The surface covered by the binder was a mostly helical face of isopropylmalate/homocitrate/citramalate synthase from Cyanophyceae, in a sequence that may be only one domain of the protein. This face mixes greasy side chains with amides and charged groups of both signs. The binder was a nanobody. All structures and effects described here were computed with a structure prediction model, not measured, and may not reflect real binding.

Target sequence: MTSKDEFFNPRASYHGEPTLGNIIFNANLQEFANRVSLICALETGGQLSAQEAYREIRGLWKKLKESKENLLDSPPTPES

Starting nanobody sequence: QVQLVESGGGLVQAGGSLRLSCAASGATISSLNTTWFRQAPGKEREFVAAVRSLGGTTTYLPSVKGRFTISRDNAKNTVYLQMSSLKPEDTAVYYCGGSRDFVIGLEKDIDYWGQGTQVTVSS

Predicted starting complex, target first:
Amino acid sequence: MTSKDEFFNPRASYHGEPTLGNIIFNANLQEFANRVSLICALETGGQLSAQEAYREIRGLWKKLKESKENLLDSPPTPES
Amino acid sequence: QVQLVESGGGLVQAGGSLRLSCAASGATISSLNTTWFRQAPGKEREFVAAVRSLGGTTTYLPSVKGRFTISRDNAKNTVYLQMSSLKPEDTAVYYCGGSRDFVIGLEKDIDYWGQGTQVTVSS
Repeated sequence: MTSKDEFFNPRASYHGEPTLGNIIFNANLQEFANRVSLICALETGGQLSAQEAYREIRGLWKKLKESKENLLDSPPTPES
Repeated sequence: QVQLVESGGGLVQAGGSLRLSCAASGATISSLNTTWFRQAPGKEREFVAAVRSLGGTTTYLPSVKGRFTISRDNAKNTVYLQMSSLKPEDTAVYYCGGSRDFVIGLEKDIDYWGQGTQVTVSS
């Protein structure tokens, strides 16, 4: 059985372009995936309805979209 | 009401180490994403490191990765920033910020701020 840490903290190092914005967005993207997996588990286990699970994921998507706008579209100033 | 209080700053020579603490009250620290920012004179606040509420994963500014370690002690309701191999460029006021949403990265993502602790690294 996968531990909670392994389930919520996938073992993937970020290998893309190492700007601060990309690194942070990757962290937010991984957390989005972790939270979607949790919502799926709760819905499967009967603690959320399908409608509630959908609504929760839609809310996470809206926050991820804001993160993309802030970190990728208008990236933080890189270190000089 | 949620409060974050930083401590552990001070004067240290280059190559030295410090451990900063961010103690939480009014909330369980494990319910927050905790982020350290720093601000040098004349500069904007800069992301340094974060530890997430869910799963405890960590993210670091590239220039500090390998030198700084963020960690969380749930029993003490405190997040730490262990800083080693300190350089004069690390001189700044270090701020602890807490967020309830899953996104991290910028000042605007932070719901609760500490008042800061000064770190000065002499050459």

In the starting model, three binder regions shared the work. Framework residues F47, L61 and P62 covered the target's L20, I23 and I24. In CDR2, R52 hydrogen-bonded to N28 and to the backbone of A27 and lay against E31, while T59 also touched A27. In CDR3, D101 formed a salt bridge with the target's K63, F102 sat among E31, F32, R35, L60, K63 and L64, and L106 and K108 reached N70. Each round below was compared with the template, the best design up to that point.

The first round combined L54Y in CDR2 with I104T in CDR3. L54 had rested on the target's E31, and I104 had made a backbone hydrogen bond to N28. The pair was predicted to leave binding about unchanged, and the template stayed. Y54 moved to R35 and T104 touched S67 without the N28 hydrogen bond. New contacts probably offset lost ones, including a salt bridge from the binder's R52 to E31.

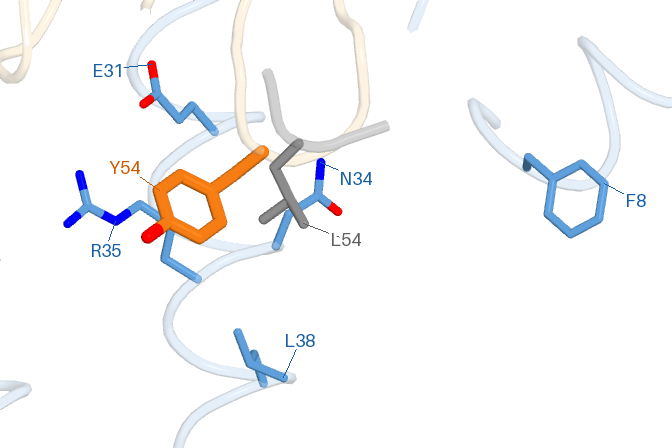
L54Y near the target's E31, N34 and R35, with the old side chain in gray, the new one in orange and target residues in blue. These views use one predicted model apiece and draw its polar contacts as dashes; the text counts only contacts that most of the models share.

The next round paired R52M with V103L. R52 had made the hydrogen bonds to N28 and the A27 backbone, and V103 had touched N28, K63 and S67. The calculation was neutral, and neither mutation was kept. M52 still covered A27 and E31 but lost both hydrogen bonds, while L103 kept K63 and S67. Greasy contact may have made up for the lost polar ones.

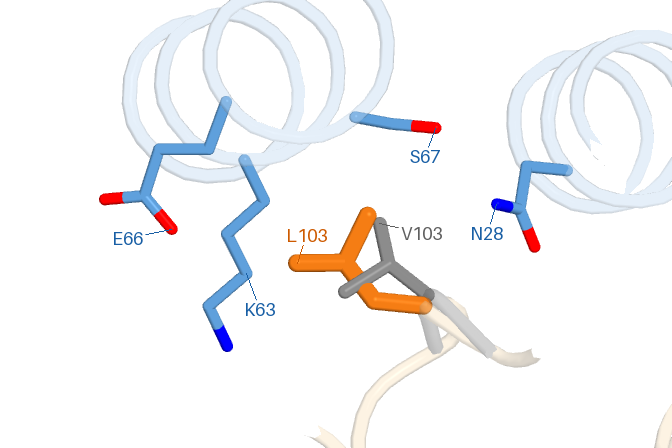
V103L beside the target's N28, K63 and S67.

R52Q was then tried with I104L, affecting the same R52 contacts and the CDR3 residue whose backbone bonded to N28. Again the prediction was roughly level, and the template was retained. Q52 kept a hydrogen bond to N28 and contact with A27 and E31; L104 kept its backbone bond and added I24. The gains were accompanied by the loss of K108's hydrogen bond to N70, which may explain the balance.

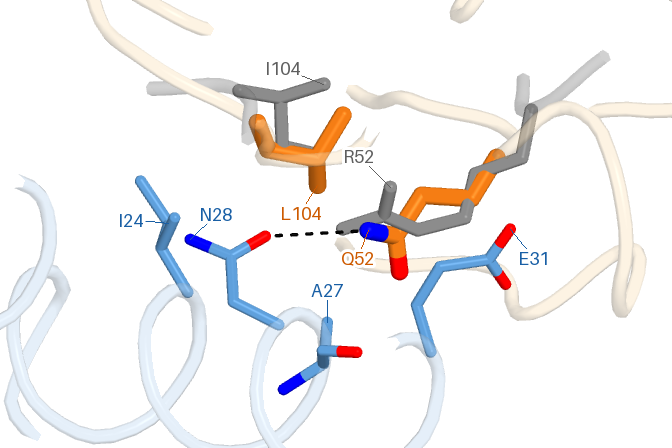
R52Q and I104L near the target's I24, A27, N28 and E31.

V103N came alone, replacing a small greasy side chain that touched N28, K63 and S67. It was predicted to make no real difference, so V103 remained. The N103 side chain hydrogen-bonded to the backbone of K63 but no longer reached N28 or S67. One polar contact seems to have been traded for two looser ones.

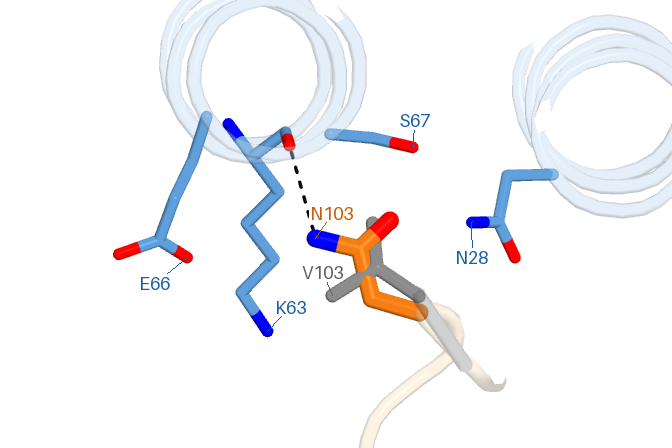
V103N beside the target's N28, K63 and S67.

The following round joined G55L to V103L. G55, in CDR2, had made only slight contact with the target's N9; V103 was in the setting already described. The pair neither strengthened nor weakened predicted binding appreciably, and was not carried forward. L55 reached N34, and L103 held all three of V103's contacts. N34 is polar, so a greasy neighbor may have had little to offer it.

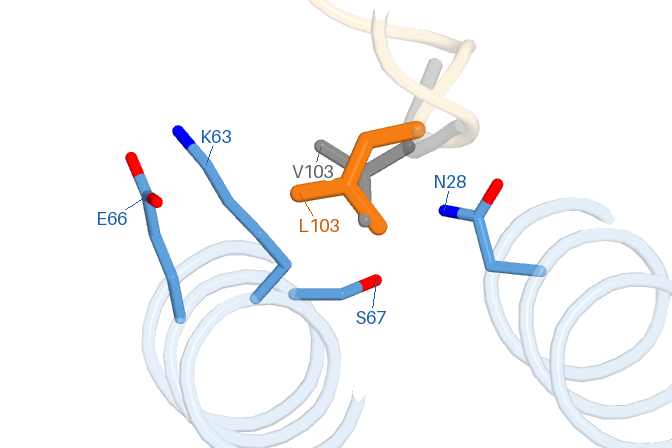
V103L beside the target's N28, K63 and S67.

G55S, tested by itself, put a small polar side chain where glycine had only brushed N9. The complex was predicted to be about as stable as before, and the template stood. S55 came only marginally close to E31, perhaps too little contact to matter.

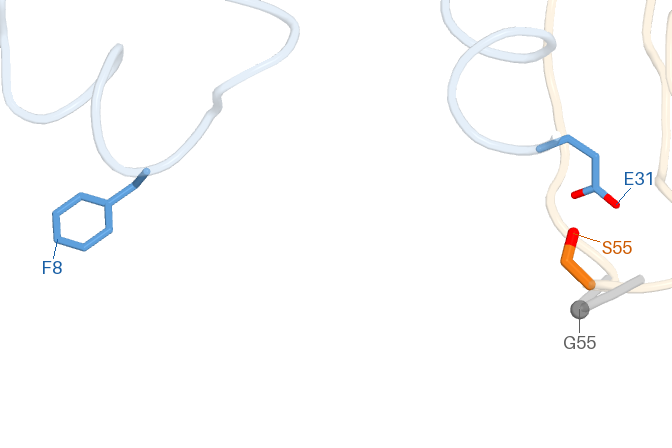
G55S near the target's F8 and E31.

L54K and G55S were next introduced together, replacing the leucine that lay on E31 and the glycine near N9. The calculation favored neither version clearly, and the template was unchanged. Neither new residue held a steady contact with the target. K54 carries a charge opposite to that of E31, yet no lasting pairing appeared in the model.

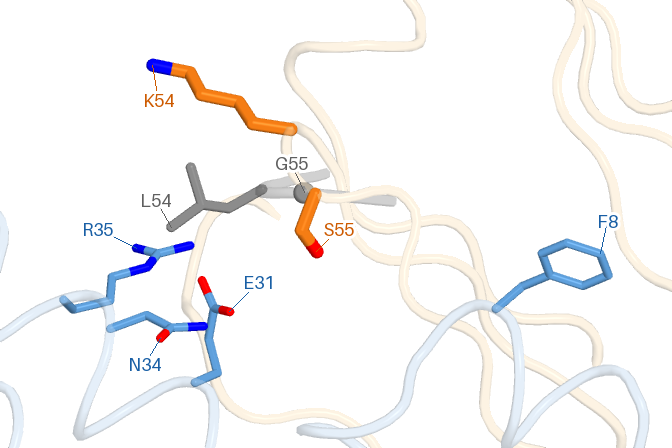
L54K and G55S near the target's F8, E31, N34 and R35.

Attention shifted to CDR3 with G105F and L106F. G105 had only grazed I24, whereas L106 had sat against N70 and L71. Together the mutations were predicted to weaken binding, and both were dropped. The model gave no dependable placement for either ring, so the contacts do not explain the result or separate the two changes. Two added rings may simply have been too bulky here.

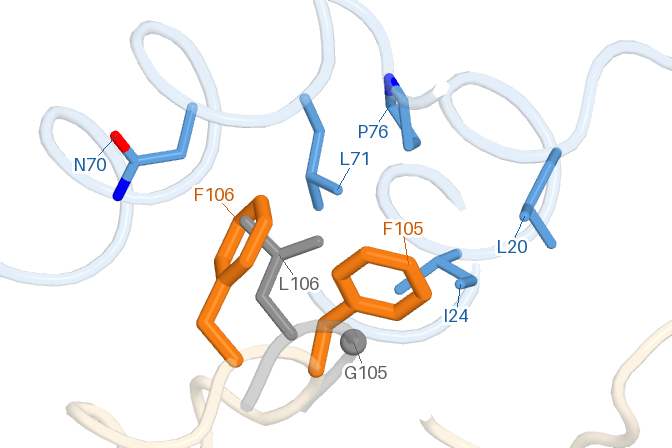
G105F and L106F near the target's I24, N70 and L71.

G55R placed a long, positively charged side chain at the glycine that had lightly touched N9. Predicted binding was essentially the same, and G55 was kept. R55 lay against N34 but also came close to R11, which has the same charge. That repulsion may have cancelled the benefit of added contact.

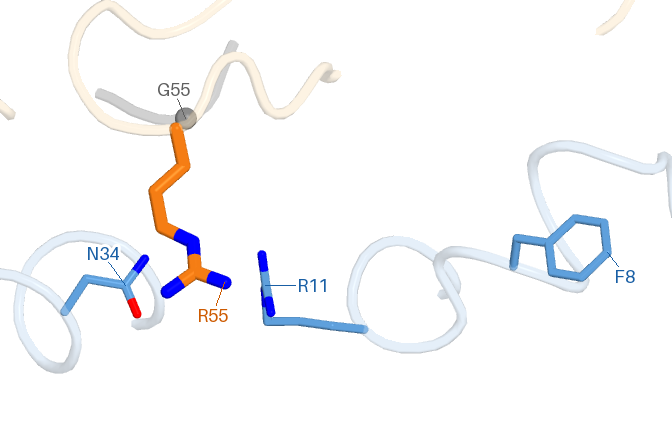
G55R near the target's R11 and N34.

R52N and T59Y arrived together. R52 had supplied the hydrogen bonds to N28 and the A27 backbone, and T59 had touched A27. The pair was disfavored by the calculation, leaving the template in place. Neither new side chain was placed reliably, so the cause remains open; asparagine's shorter reach is one possibility.

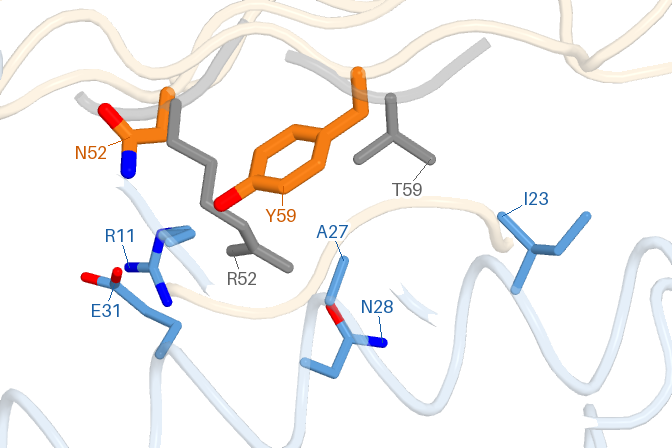
R52N and T59Y near the target's A27, N28 and E31.

T59F was combined with F102L, changing the residue over A27 and the large CDR3 ring surrounded by E31, F32, R35, L60, K63 and L64. This pair was predicted to destabilize the complex, and neither mutation was adopted. With no trustworthy positions for the new residues, the contacts could not assign blame. Loss of the aromatic ring at 102 may have contributed.

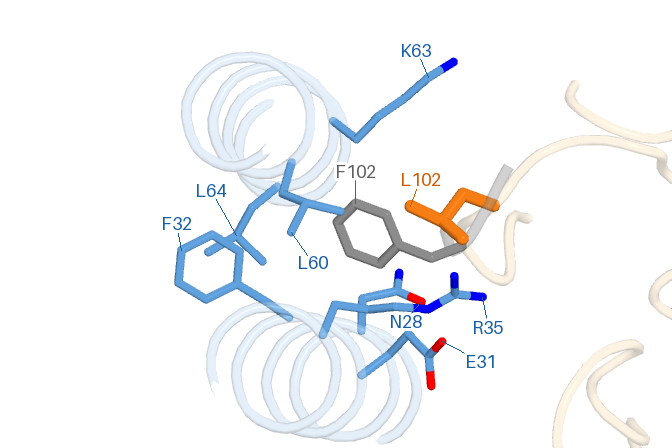
F102L among the target's E31, F32, R35, L60, K63 and L64.

F102Y was then made alone, keeping the ring in that same pocket and adding a hydroxyl. It was predicted to strengthen binding, and Y102 entered the template. The new residue kept contact with E31, F32, R35, L60 and K63, and its side chain hydrogen-bonded to the backbone of L60 and L64. The likely advantage is that tyrosine kept the aromatic contact while gaining a polar one. Elsewhere, the binder's K108 formed a salt bridge with the target's E66.

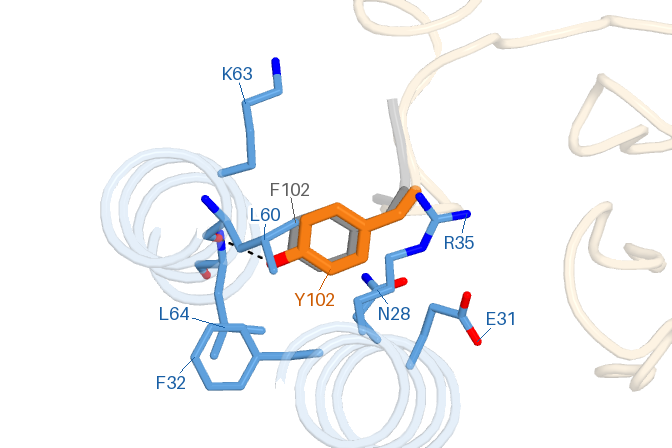
F102Y among the target's E31, F32, R35, L60, K63 and L64.

On this Y102 template, R52F and T59P were introduced together. R52 still hydrogen-bonded to N28 and the A27 backbone, and T59 still touched A27. The pair was predicted to stabilize the complex further, and both mutations were carried forward. F52 lay against A27 and E31 without R52's hydrogen bonds, and P59 kept its place on A27. Greater greasy contact around A27 may have helped, but this round could not divide the credit.

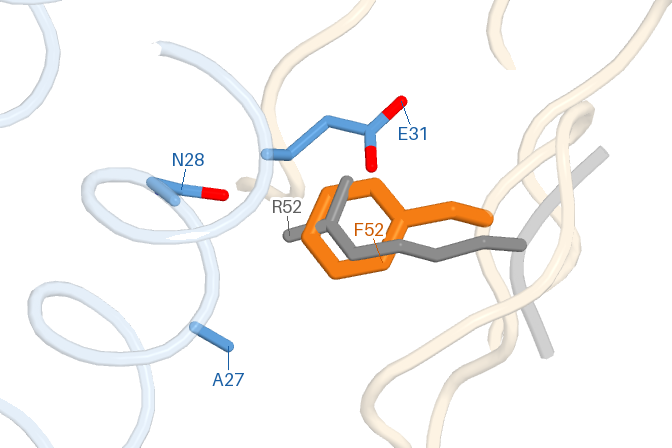
R52F near the target's A27, N28 and E31.

F52Q tested one half of that change, replacing the ring over A27 and E31 while P59 stayed. Binding was predicted to weaken, so F52 was retained. Q52 still touched E31 and its side chain hydrogen-bonded to the backbone of A27. That bond apparently did not repay the loss of the aromatic surface.

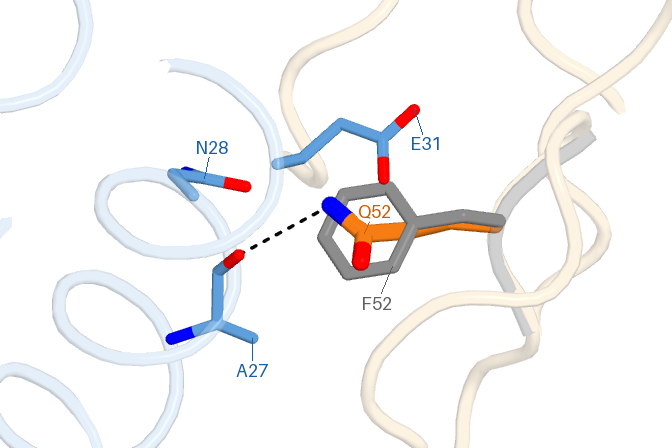
F52Q near the target's A27, N28 and E31.

F52Q returned alongside V103I, which altered a valine now touching N28 and S67. The calculation disfavored the pair, and the template held. I103 reached N28, K63, L64 and S67, while Q52 behaved as before. Since F52Q alone had also been unfavorable, the result need not count against isoleucine, whose wider contact did not rescue the pair.

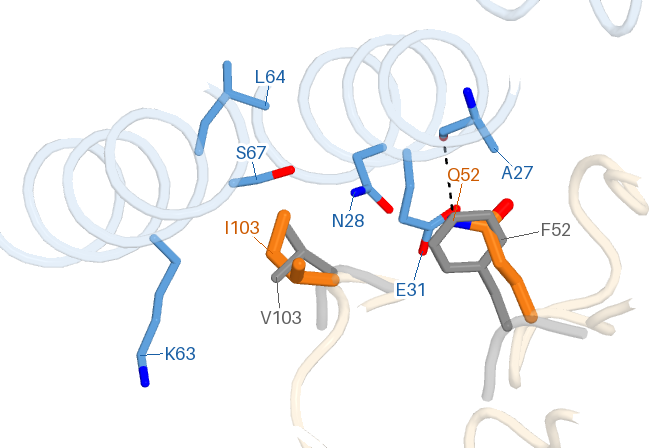
V103I and F52Q near the target's A27, N28, E31, K63, L64 and S67.

P59T was joined by D101G. P59 rested on A27, and D101 held its salt bridge with K63. The pair was predicted to weaken binding sharply, and neither was accepted. T59 kept the A27 contact, but G101 had no steady contact with the target. Loss of the charge pairing with K63 is a plausible main cause, though the two mutations were never separated.

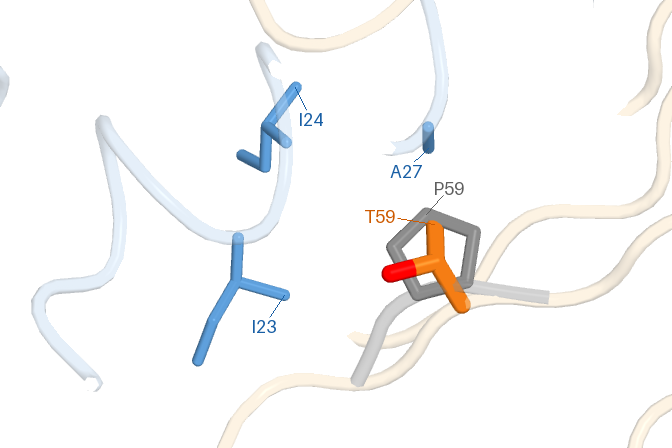
P59T near the target's I23, I24 and A27.

T57S trimmed a CDR2 side chain that, in the current template, touched A27 and hydrogen-bonded to Q30. The effect was predicted to be negligible, and T57 stayed. S57 made only light contact with R11, A27 and Q30. The contacts do not show why their weakening cost so little.

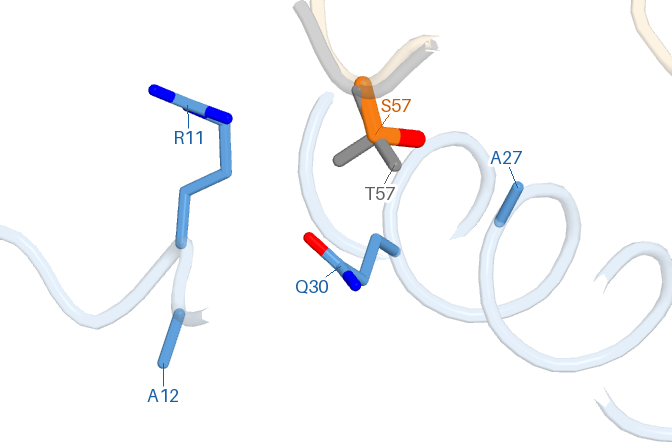
T57S near the target's R11, A27 and Q30.

The best design overall was therefore the starting nanobody with F102Y, R52F and T59P. It was predicted to bind far more strongly than the start, with moderate confidence in the modelled interface.

Final nanobody sequence: QVQLVESGGGLVQAGGSLRLSCAASGATISSLNTTWFRQAPGKEREFVAAVFSLGGTTPYLPSVKGRFTISRDNAKNTVYLQMSSLKPEDTAVYYCGGSRDYVIGLEKDIDYWGQGTQVTVSS

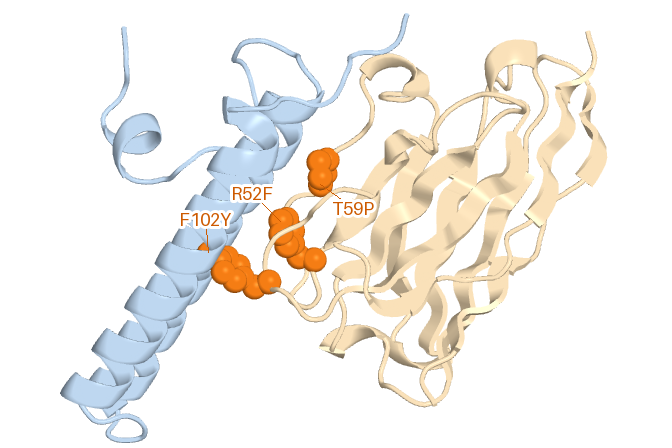
The whole final complex, with the target in pale blue, the binder in pale orange and the side chains that differ from the start as orange spheres.

For this target, the predictions favor a binder that presents an aromatic residue with a hydroxyl at 102, to fill the space among E31, F32, R35, L60 and K63 and bond to the backbone of L60. They favor a flat, greasy ring at 52, over A27 and E31. Glutamine there was worse in the improved template, although methionine and glutamine, each tested in a pair, had matched arginine in the original one. Proline at 59 suits the contact with A27, but its own contribution was never isolated. An acid at 101 appears worth keeping opposite K63, with the same caution.

Other positions were more forgiving. At 103, valine, leucine and asparagine were predicted to perform alike, and isoleucine was never tested apart from an unfavorable partner. Varied side chains at 54 and 55, and serine at 57, brought no clear gain; an arginine at 55 also risks repulsion from R11. The backbone bond from I104 to N28 persists in the final model, yet a pair that lost it was predicted to be no worse. The predictions advise against placing phenylalanine at 105 and 106 together, and suggest caution about removing the ring at 102 or the acid at 101.